# Fitting a minibinder to valine–tRNA ligase

How does a small helical protein cover a greasy surface while accommodating the charges around it? This site on a valine–tRNA ligase from a marine sediment metagenome poses that problem: leucines, isoleucines and valines from its helices and strands lie among acidic and basic side chains.

Target sequence: MRSEMGVAPEKRIDLYLKSPHKEKLNLLRENRSYIANLVRTEKLIIGEKIAKPTGSISSLVDDIDIFIPLKSQRGFDKERKRLKENLATIEKELKNLEKKLLSKDFIRKAPSEIVRKEKKKNSSLRSRAGKLKRMLREIQKI

The starting binder, 64 residues long: MSLRRMRRKSLLIRTLWGITLLYIEVNRPDFKEKGYPESAFRATAQRVVNRFFGIKEAILRSNN

Here is the predicted structure of the unmutated complex.
Amino acid sequence: MRSEMGVAPEKRIDLYLKSPHKEKLNLLRENRSYIANLVRTEKLIIGEKIAKPTGSISSLVDDIDIFIPLKSQRGFDKERKRLKENLATIEKELKNLEKKLLSKDFIRKAPSEIVRKEKKKNSSLRSRAGKLKRMLREIQKI
Amino acid sequence: MSLRRMRRKSLLIRTLWGITLLYIEVNRPDFKEKGYPESAFRATAQRVVNRFFGIKEAILRSNN
């Protein structure tokens, strides 16, 4: 693994795997040593009631939450910057879309299918922006 | 192979993929900073997952 990714093996990570389903937890626990060795974990926690660690990066596979705590201030700064850039992009797109949806010319002249598509896109972007804002608040607690 | 066994194997592989991508993001932030393409990230992650799968098969074989 290390030679394939060109990563020096000097730092172990903490890994948290959360699921509400006991069968999925059992599958992960059966493979605990494989998982721990694959990603060189120092701490591997598998459970159904795990609070997301403060300052962690996360992903979701089905209903398995994956958390990896960021342990350095440099890592926190990079994650904060990335989240701010993503949020700024989405807010720019929302601004343009909301201007279009408030336009009487667009609403009156565009096909109703196009108007519905733009409204659905607006709702999706608002949901994504909300998620990013919550992530930024969490990383500020570090 | 039963449907239940296939679903468990698929879930394990997908979970390992997700873990590997996050691991790479934590340990190799330079991939994005140096302009490496997203496909290089995915190719590396796929090789890691494939080696884990091969290791698991070898262990199962030696235990049987």

All structures and binding changes here are computed predictions, not measurements. Each design makes one mutation in the parent sequence, meaning the best binder so far, and is compared with it.

## p.Ser10Ala

Binder Ser10, in the first helix, has no stable contact with the target. Would p.Ser10Ala be expected to raise or lower binding?

Neither; predicted binding is about the same, and the parent sequence stays. Alanine finds no partner either, which probably explains the indifference, although binder Asn27 now meets target Val7.

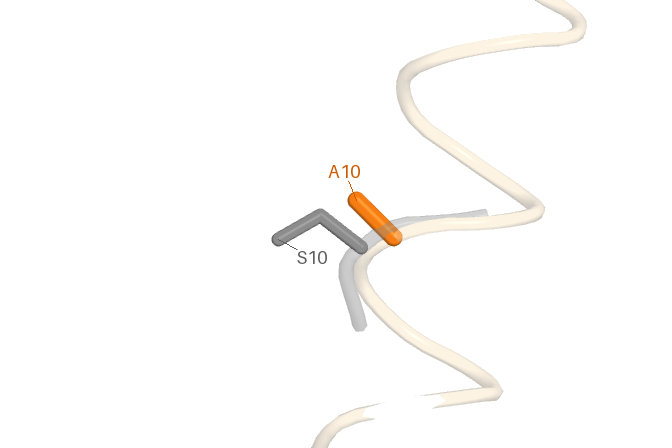
The p.Ser10Ala site, with the old side chain gray and the new one orange; target residues, blue in close-ups, are too distant to appear. Each close-up shows one of several predicted models, with close polar atoms joined by dashes; the text follows the consensus of the predictions, so the two can differ.

## p.Leu11Lys

Binder Leu11, in the first helix, rests against target Lys24, Leu27, Asp62 and Ile64. Does p.Leu11Lys damage the interface?

Yes, predicted binding suffers badly, so leucine stays. No reliable bound arrangement emerges. A plausible reason is the cost of burying a charge against target Leu27 and Ile64, even with an aspartate nearby.

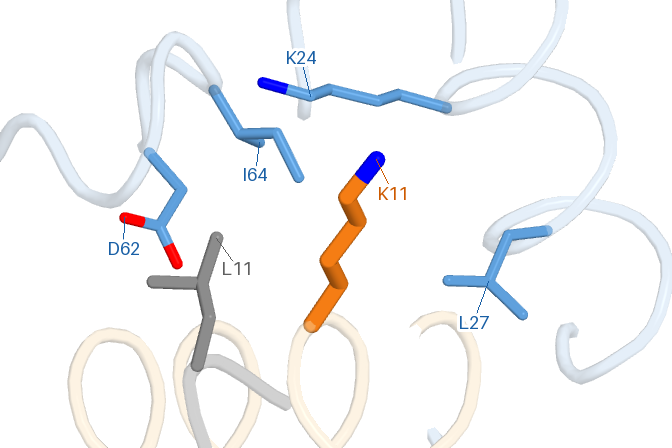
The p.Leu11Lys site with target Lys24, Leu27, Asp62 and Ile64.

## p.Ile19Leu

Midway along the first helix, binder Ile19 nestles among target Leu15, Leu17, Val39 and Ile66. What does p.Ile19Leu do to the interaction?

It is predicted to loosen it greatly and is not kept. The variant cannot be placed on the target with confidence. Since both side chains are hydrophobic and equal in size, the position of the branch probably matters.

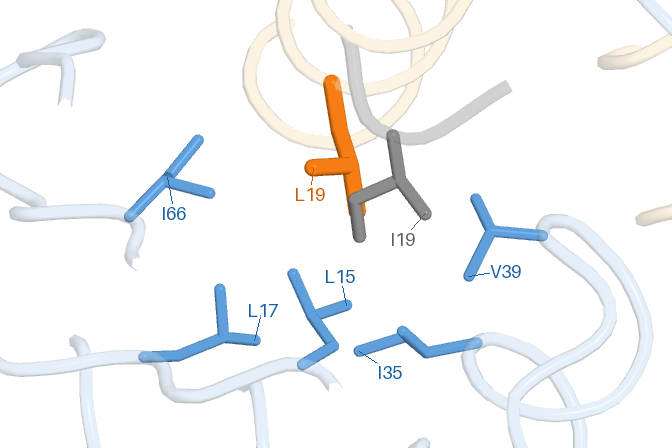
The p.Ile19Leu site with target Leu15, Leu17, Ile35, Val39 and Ile66.

## p.Tyr23Leu

One turn further on, binder Tyr23 lies against target Ile13 and Val39. Can p.Tyr23Leu be regarded as beneficial for engaging the target?

Yes, the predicted benefit is large, and this design becomes the parent sequence. Leucine touches the same residues, but the binder shifts: its Leu12 reaches target Tyr34, its Thr15 reaches target Leu28, and its Ile19 trades target Val39 for Leu38. Removing the bulky ring may let the whole helix settle better.

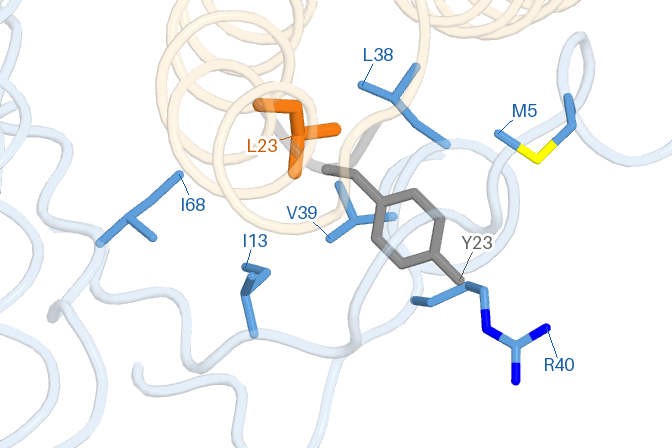
The p.Tyr23Leu site with target residues including Ile13, Leu38, Val39 and Ile68.

## p.Lys32Trp

Binder Lys32, near the end of the first helix, has no lasting target contact. Does the p.Lys32Trp variant retain, exceed or fall short of the parent sequence's binding?

It falls far short in the prediction and is dropped. Tryptophan reaches target Met135, but the binder moves, and its Leu12, Thr15 and Ile19 lose the contacts they have just gained. The ring may draw the helix into a poorer position.

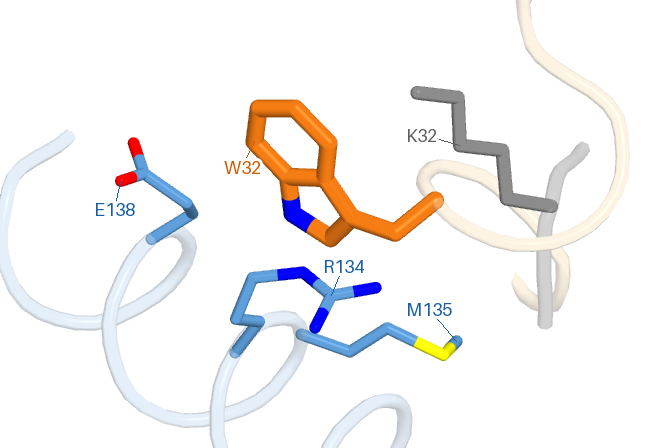
The p.Lys32Trp site with target Arg134, Met135 and Glu138, the old binder overlaid on the new pose.

## p.Ile19Leu alongside binder Leu23

In the current parent sequence, binder Ile19 touches target Leu15, Leu17, Leu38 and Ile66. Would p.Ile19Leu be expected to raise or lower binding here?

Lower it, most likely, and by a lot, so isoleucine stays. Leucine keeps target Leu15 and Ile66 and picks up Val39, but loses Leu17 and Leu38. The binder shifts, giving up contacts with target Ala8 and Lys11. Isoleucine's branch close to the backbone again appears important for the fit.

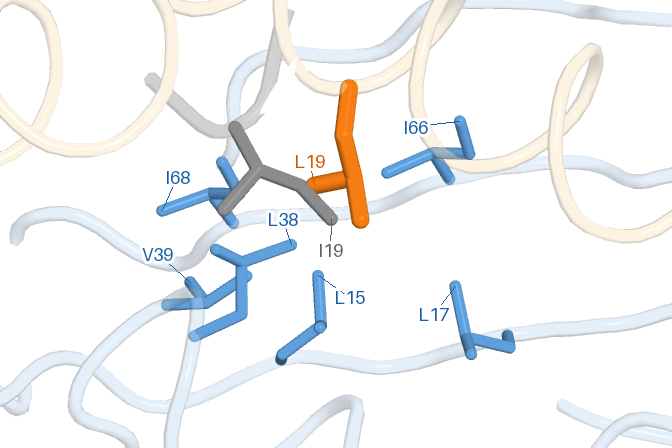
The p.Ile19Leu site with target Leu15, Leu17, Leu38, Val39, Ile66 and Ile68.

## p.Arg14Tyr

Binder Arg14, in the first helix, forms a salt bridge with target Asp62. Does p.Arg14Tyr harm the interface?

Yes, computed binding drops sharply, and arginine is retained. The modelled complex is too uncertain to assign new contacts. Neutral tyrosine cannot replace the charge pair, which is the likely cause.

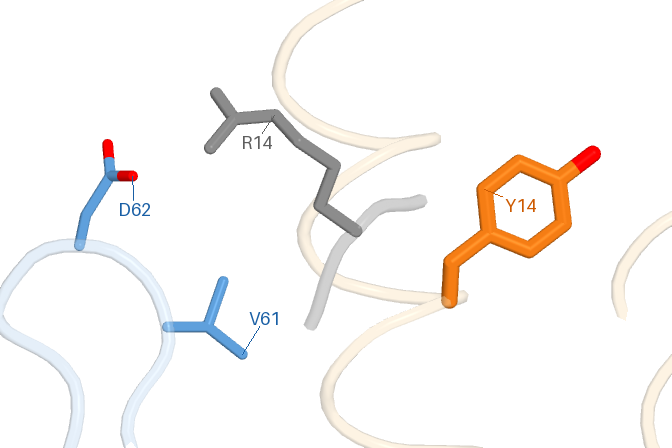
The p.Arg14Tyr site with target Val61 and Asp62, the variant overlaid on the earlier design's pose.

## p.Lys32Arg

Binder Lys32 still has no regular partner on the target. What does p.Lys32Arg do to the interaction?

Nothing notable; the interaction is predicted to hold, and the parent sequence is unchanged. Arginine also stays free of the target, while contacts from binder Val26 to target Lys11 and from binder Arg51 to the backbone of target Asn37 lapse. A flexible, charged side chain seems to suit this position better than tryptophan.

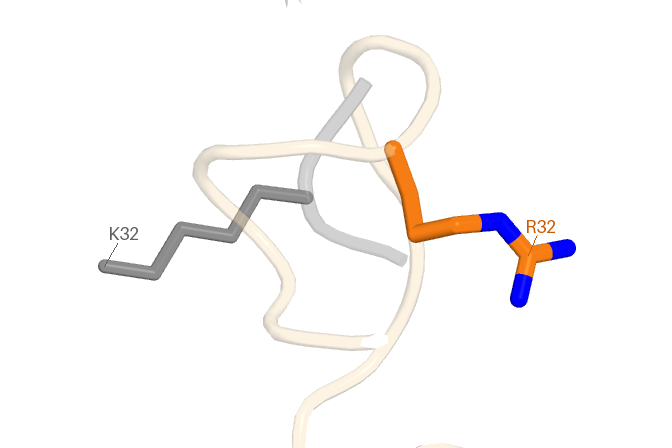
The p.Lys32Arg site, the old binder overlaid on the new pose, with no target residue near enough to show.

## p.Asp30Lys

Late in the first helix, binder Asp30 leans on target Lys11 and forms a salt bridge with it. Can p.Asp30Lys be considered beneficial?

No, it is predicted to be inconsequential and is not carried forward. The new lysine only grazes target Gln73, and the shifted binder loses contacts with target Ala8 and Lys11. This salt bridge appears dispensable, perhaps because water competes for charges at the interface's edge.

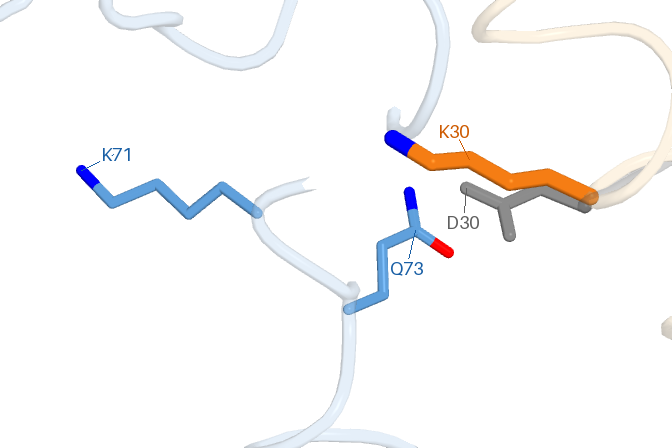
The p.Asp30Lys site with target Lys71 and Gln73, the old binder overlaid on the new pose.

## p.Phe52Gln

Binder Phe52, in the second helix, only brushes target Leu38. Does the p.Phe52Gln variant match, exceed or fall short of the parent sequence?

Its predicted binding falls far short, so phenylalanine stays. Glutamine makes no stable contact, and the binder shifts, with its Ile19 trading target Leu38 for Val39 among other rearrangements. The faint original contact does not explain so large a loss; the ring may instead brace the binder's own helices.

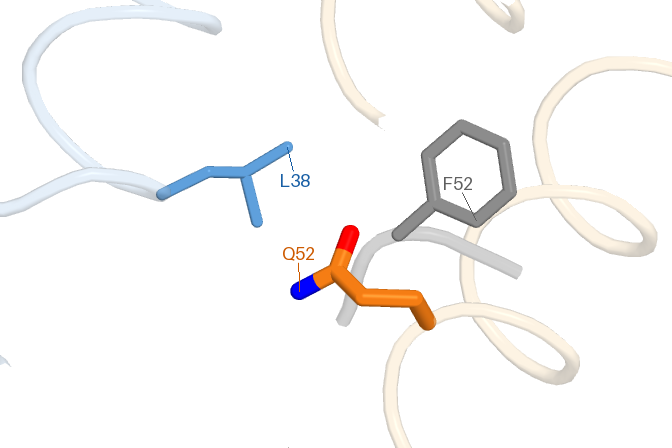
The p.Phe52Gln site with target Leu38.

## p.Leu22Ala

Binder Leu22, in the first helix, spreads across target strand residues Ile57, Ser58, Ser59, Ile66 and Ile68. Would p.Leu22Ala be expected to raise or lower binding?

Neither; predicted binding is essentially unchanged, and the parent sequence stands. Alanine reaches only target Ile68, and binder Val26 loses target Lys11. The contacts do not explain why so much packing can be spared.

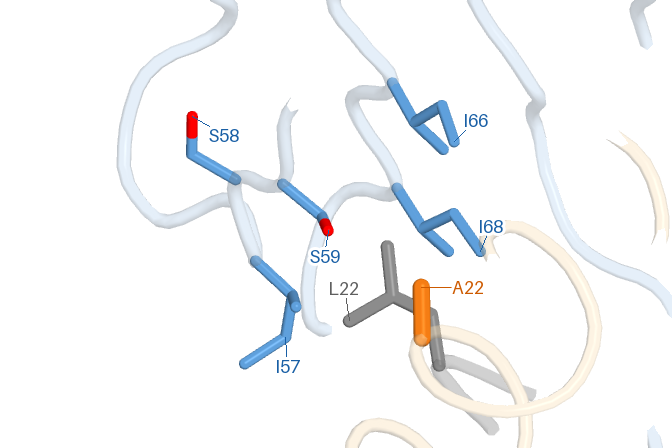
The p.Leu22Ala site with target Ile57, Ser58, Ser59, Ile66 and Ile68.

## p.Pro29Leu

Binder Pro29 sits late in the first helix, without a persistent target contact. Does p.Pro29Leu damage the interface?

No, it is predicted to benefit binding, and the parent sequence now carries p.Tyr23Leu/p.Pro29Leu. The new leucine meets target Leu70 in a loop. The gain may come from this added hydrophobic contact, from replacing a residue that disrupts helices, or from both.

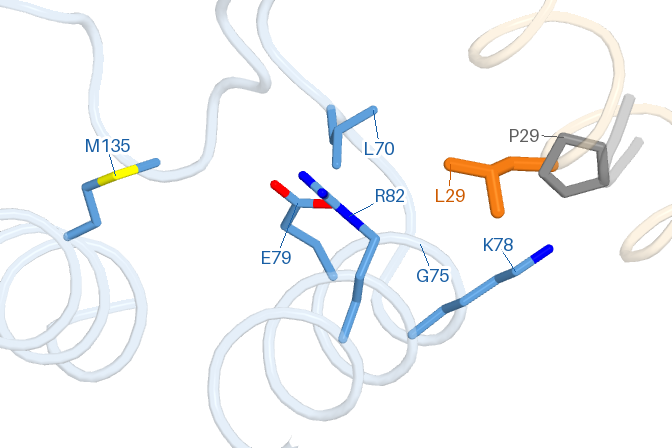
The p.Pro29Leu site with target residues including Leu70, Lys78, Glu79 and Met135.

## p.Leu23Lys

Binder Leu23 now rests on target Val39. What does p.Leu23Lys do to the interaction?

Nothing notable; the modelled interaction holds, and leucine stays. Lysine still touches target Val39, forms a salt bridge with target Glu10, and hydrogen-bonds to the backbone of target Lys11 and Val39. These bonds may offset the cost of partly burying a charge. Its tolerance also suggests that tyrosine's drawback here is its bulky ring.

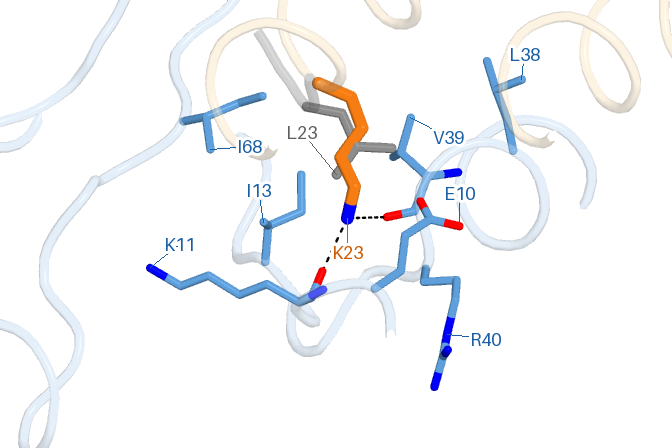
The p.Leu23Lys site with target residues including Glu10, Lys11, Ile13 and Val39.

## p.Arg8Ala

Early in the first helix, binder Arg8 lies along target Leu27 and forms a salt bridge with target Glu30. Can p.Arg8Ala be regarded as beneficial?

No, its predicted effect is negligible, and it is not adopted. Alanine keeps the contact with target Leu27 but loses the charge pair. That pair may contribute little, or a new one between binder Arg47 and target Glu10 may compensate.

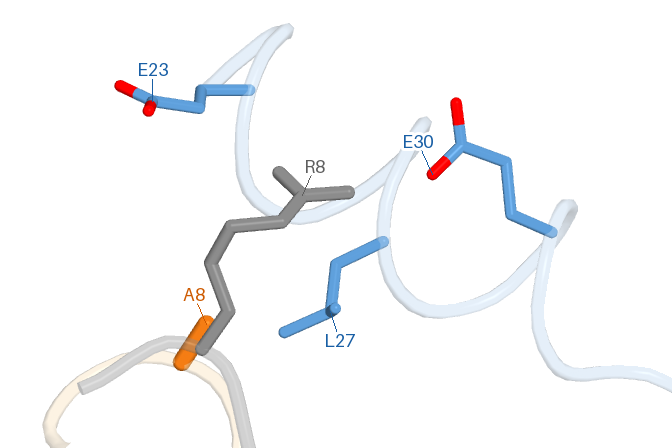
The p.Arg8Ala site with target Glu23, Leu27 and Glu30.

## p.Ile19Trp

Binder Ile19 remains surrounded by target Leu15, Leu17, Leu38 and Ile66. Does the p.Ile19Trp variant retain, exceed or fall short of the parent sequence's binding?

It is predicted to fall short by a wide margin and is set aside. Tryptophan touches target Leu17, Leu28, Ile35, Val61 and Ile66, but binder Leu11, Leu16 and Leu22 lose target Ile64, Ile35 and Ser58, respectively. As with leucine, the shape seems mismatched, with the large ring probably disturbing its neighbors' packing.

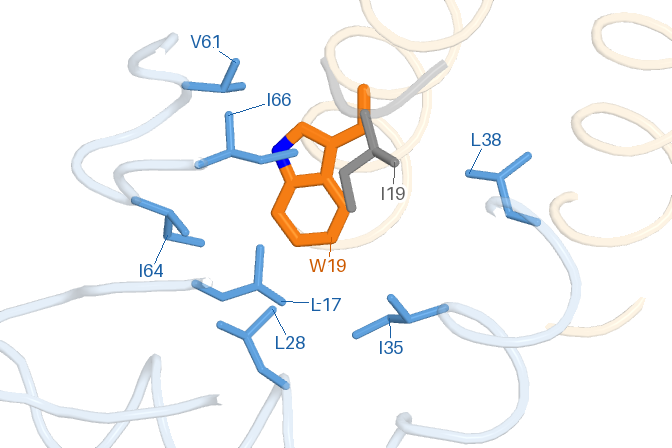
The p.Ile19Trp site with target residues including Leu17, Leu28, Ile35, Val61 and Ile66.

## p.Phe52Tyr

Binder Phe52 still makes only glancing contact with target Leu38. Would p.Phe52Tyr be expected to raise or lower binding?

Neither; computed binding is about the same, and the parent sequence stays. Tyrosine skims target Leu38 just as lightly. Set beside the glutamine result, this suggests that the aromatic ring is what matters.

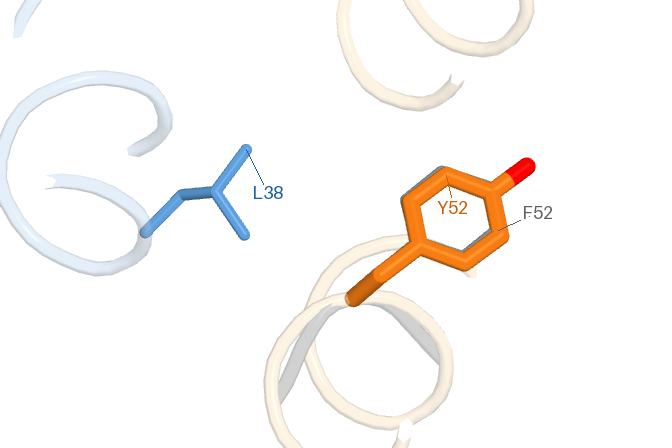
The p.Phe52Tyr site with target Leu38.

## p.Asn27His

Binder Asn27, in the first helix, touches target Glu10 and hydrogen-bonds to the backbone of target Lys11. Does p.Asn27His damage the interface?

No, binding is expected to hold, though the mutation is not carried forward. Histidine lies against target Glu10 and hydrogen-bonds to it, so one polar contact plausibly stands in for another.

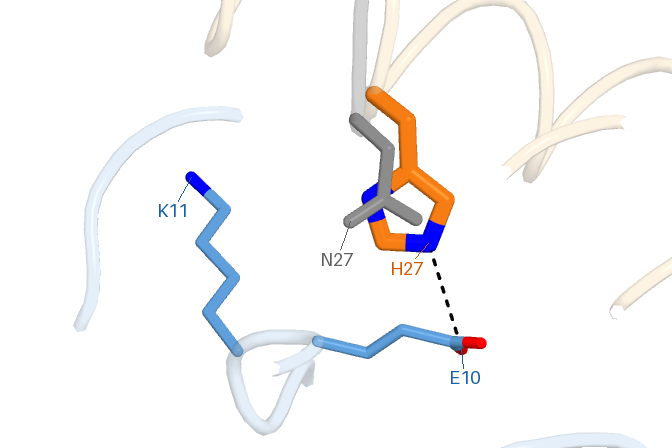
The p.Asn27His site with target Glu10 and Lys11.

## p.Tyr23Leu/p.Pro29Leu

Which design comes out best overall? It is p.Tyr23Leu/p.Pro29Leu, which has a confidently modelled interface and is predicted to bind far better than the starting binder.

Its sequence: MSLRRMRRKSLLIRTLWGITLLLIEVNRLDFKEKGYPESAFRATAQRVVNRFFGIKEAILRSNN

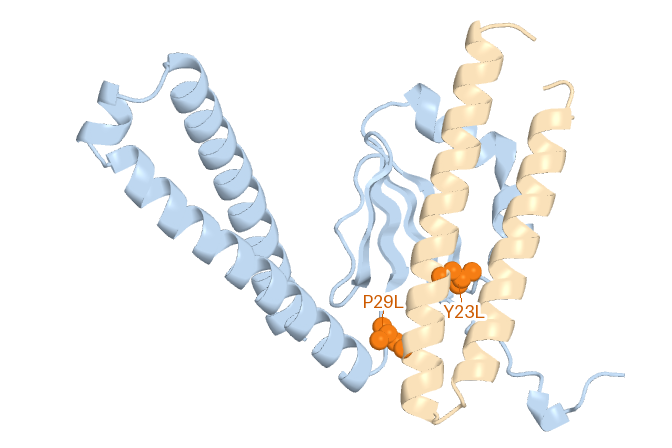
The whole final complex, with the target pale blue, the binder pale orange and the side chains changed by p.Tyr23Leu/p.Pro29Leu as orange spheres.

## What does this target want from a binder?

The predictions favor a first helix that lays well-fitted aliphatic side chains on the target's hydrophobic surface. Binder Leu11 belongs against target Leu27 and Ile64, binder Ile19 among target Leu15, Leu17, Leu38 and Ile66, and positively charged binder Arg14 opposite target Asp62. Binder position 23 does better with leucine or lysine than with tyrosine, and leucine at binder position 29 extends the packing to target Leu70. In the second helix, binder position 52 favors an aromatic ring, either phenylalanine or tyrosine.

On the binder, the predictions disfavor lysine at 11, tyrosine at 14, leucine or tryptophan at 19, tryptophan at 32 and glutamine at 52. Binder positions 8, 10, 22, 27 and 30 each tolerate the one substitution tried, even where it removes a salt bridge or broad packing. Overall, the predictions reward side-chain shapes that let the helix sit well more reliably than they reward extra contacts.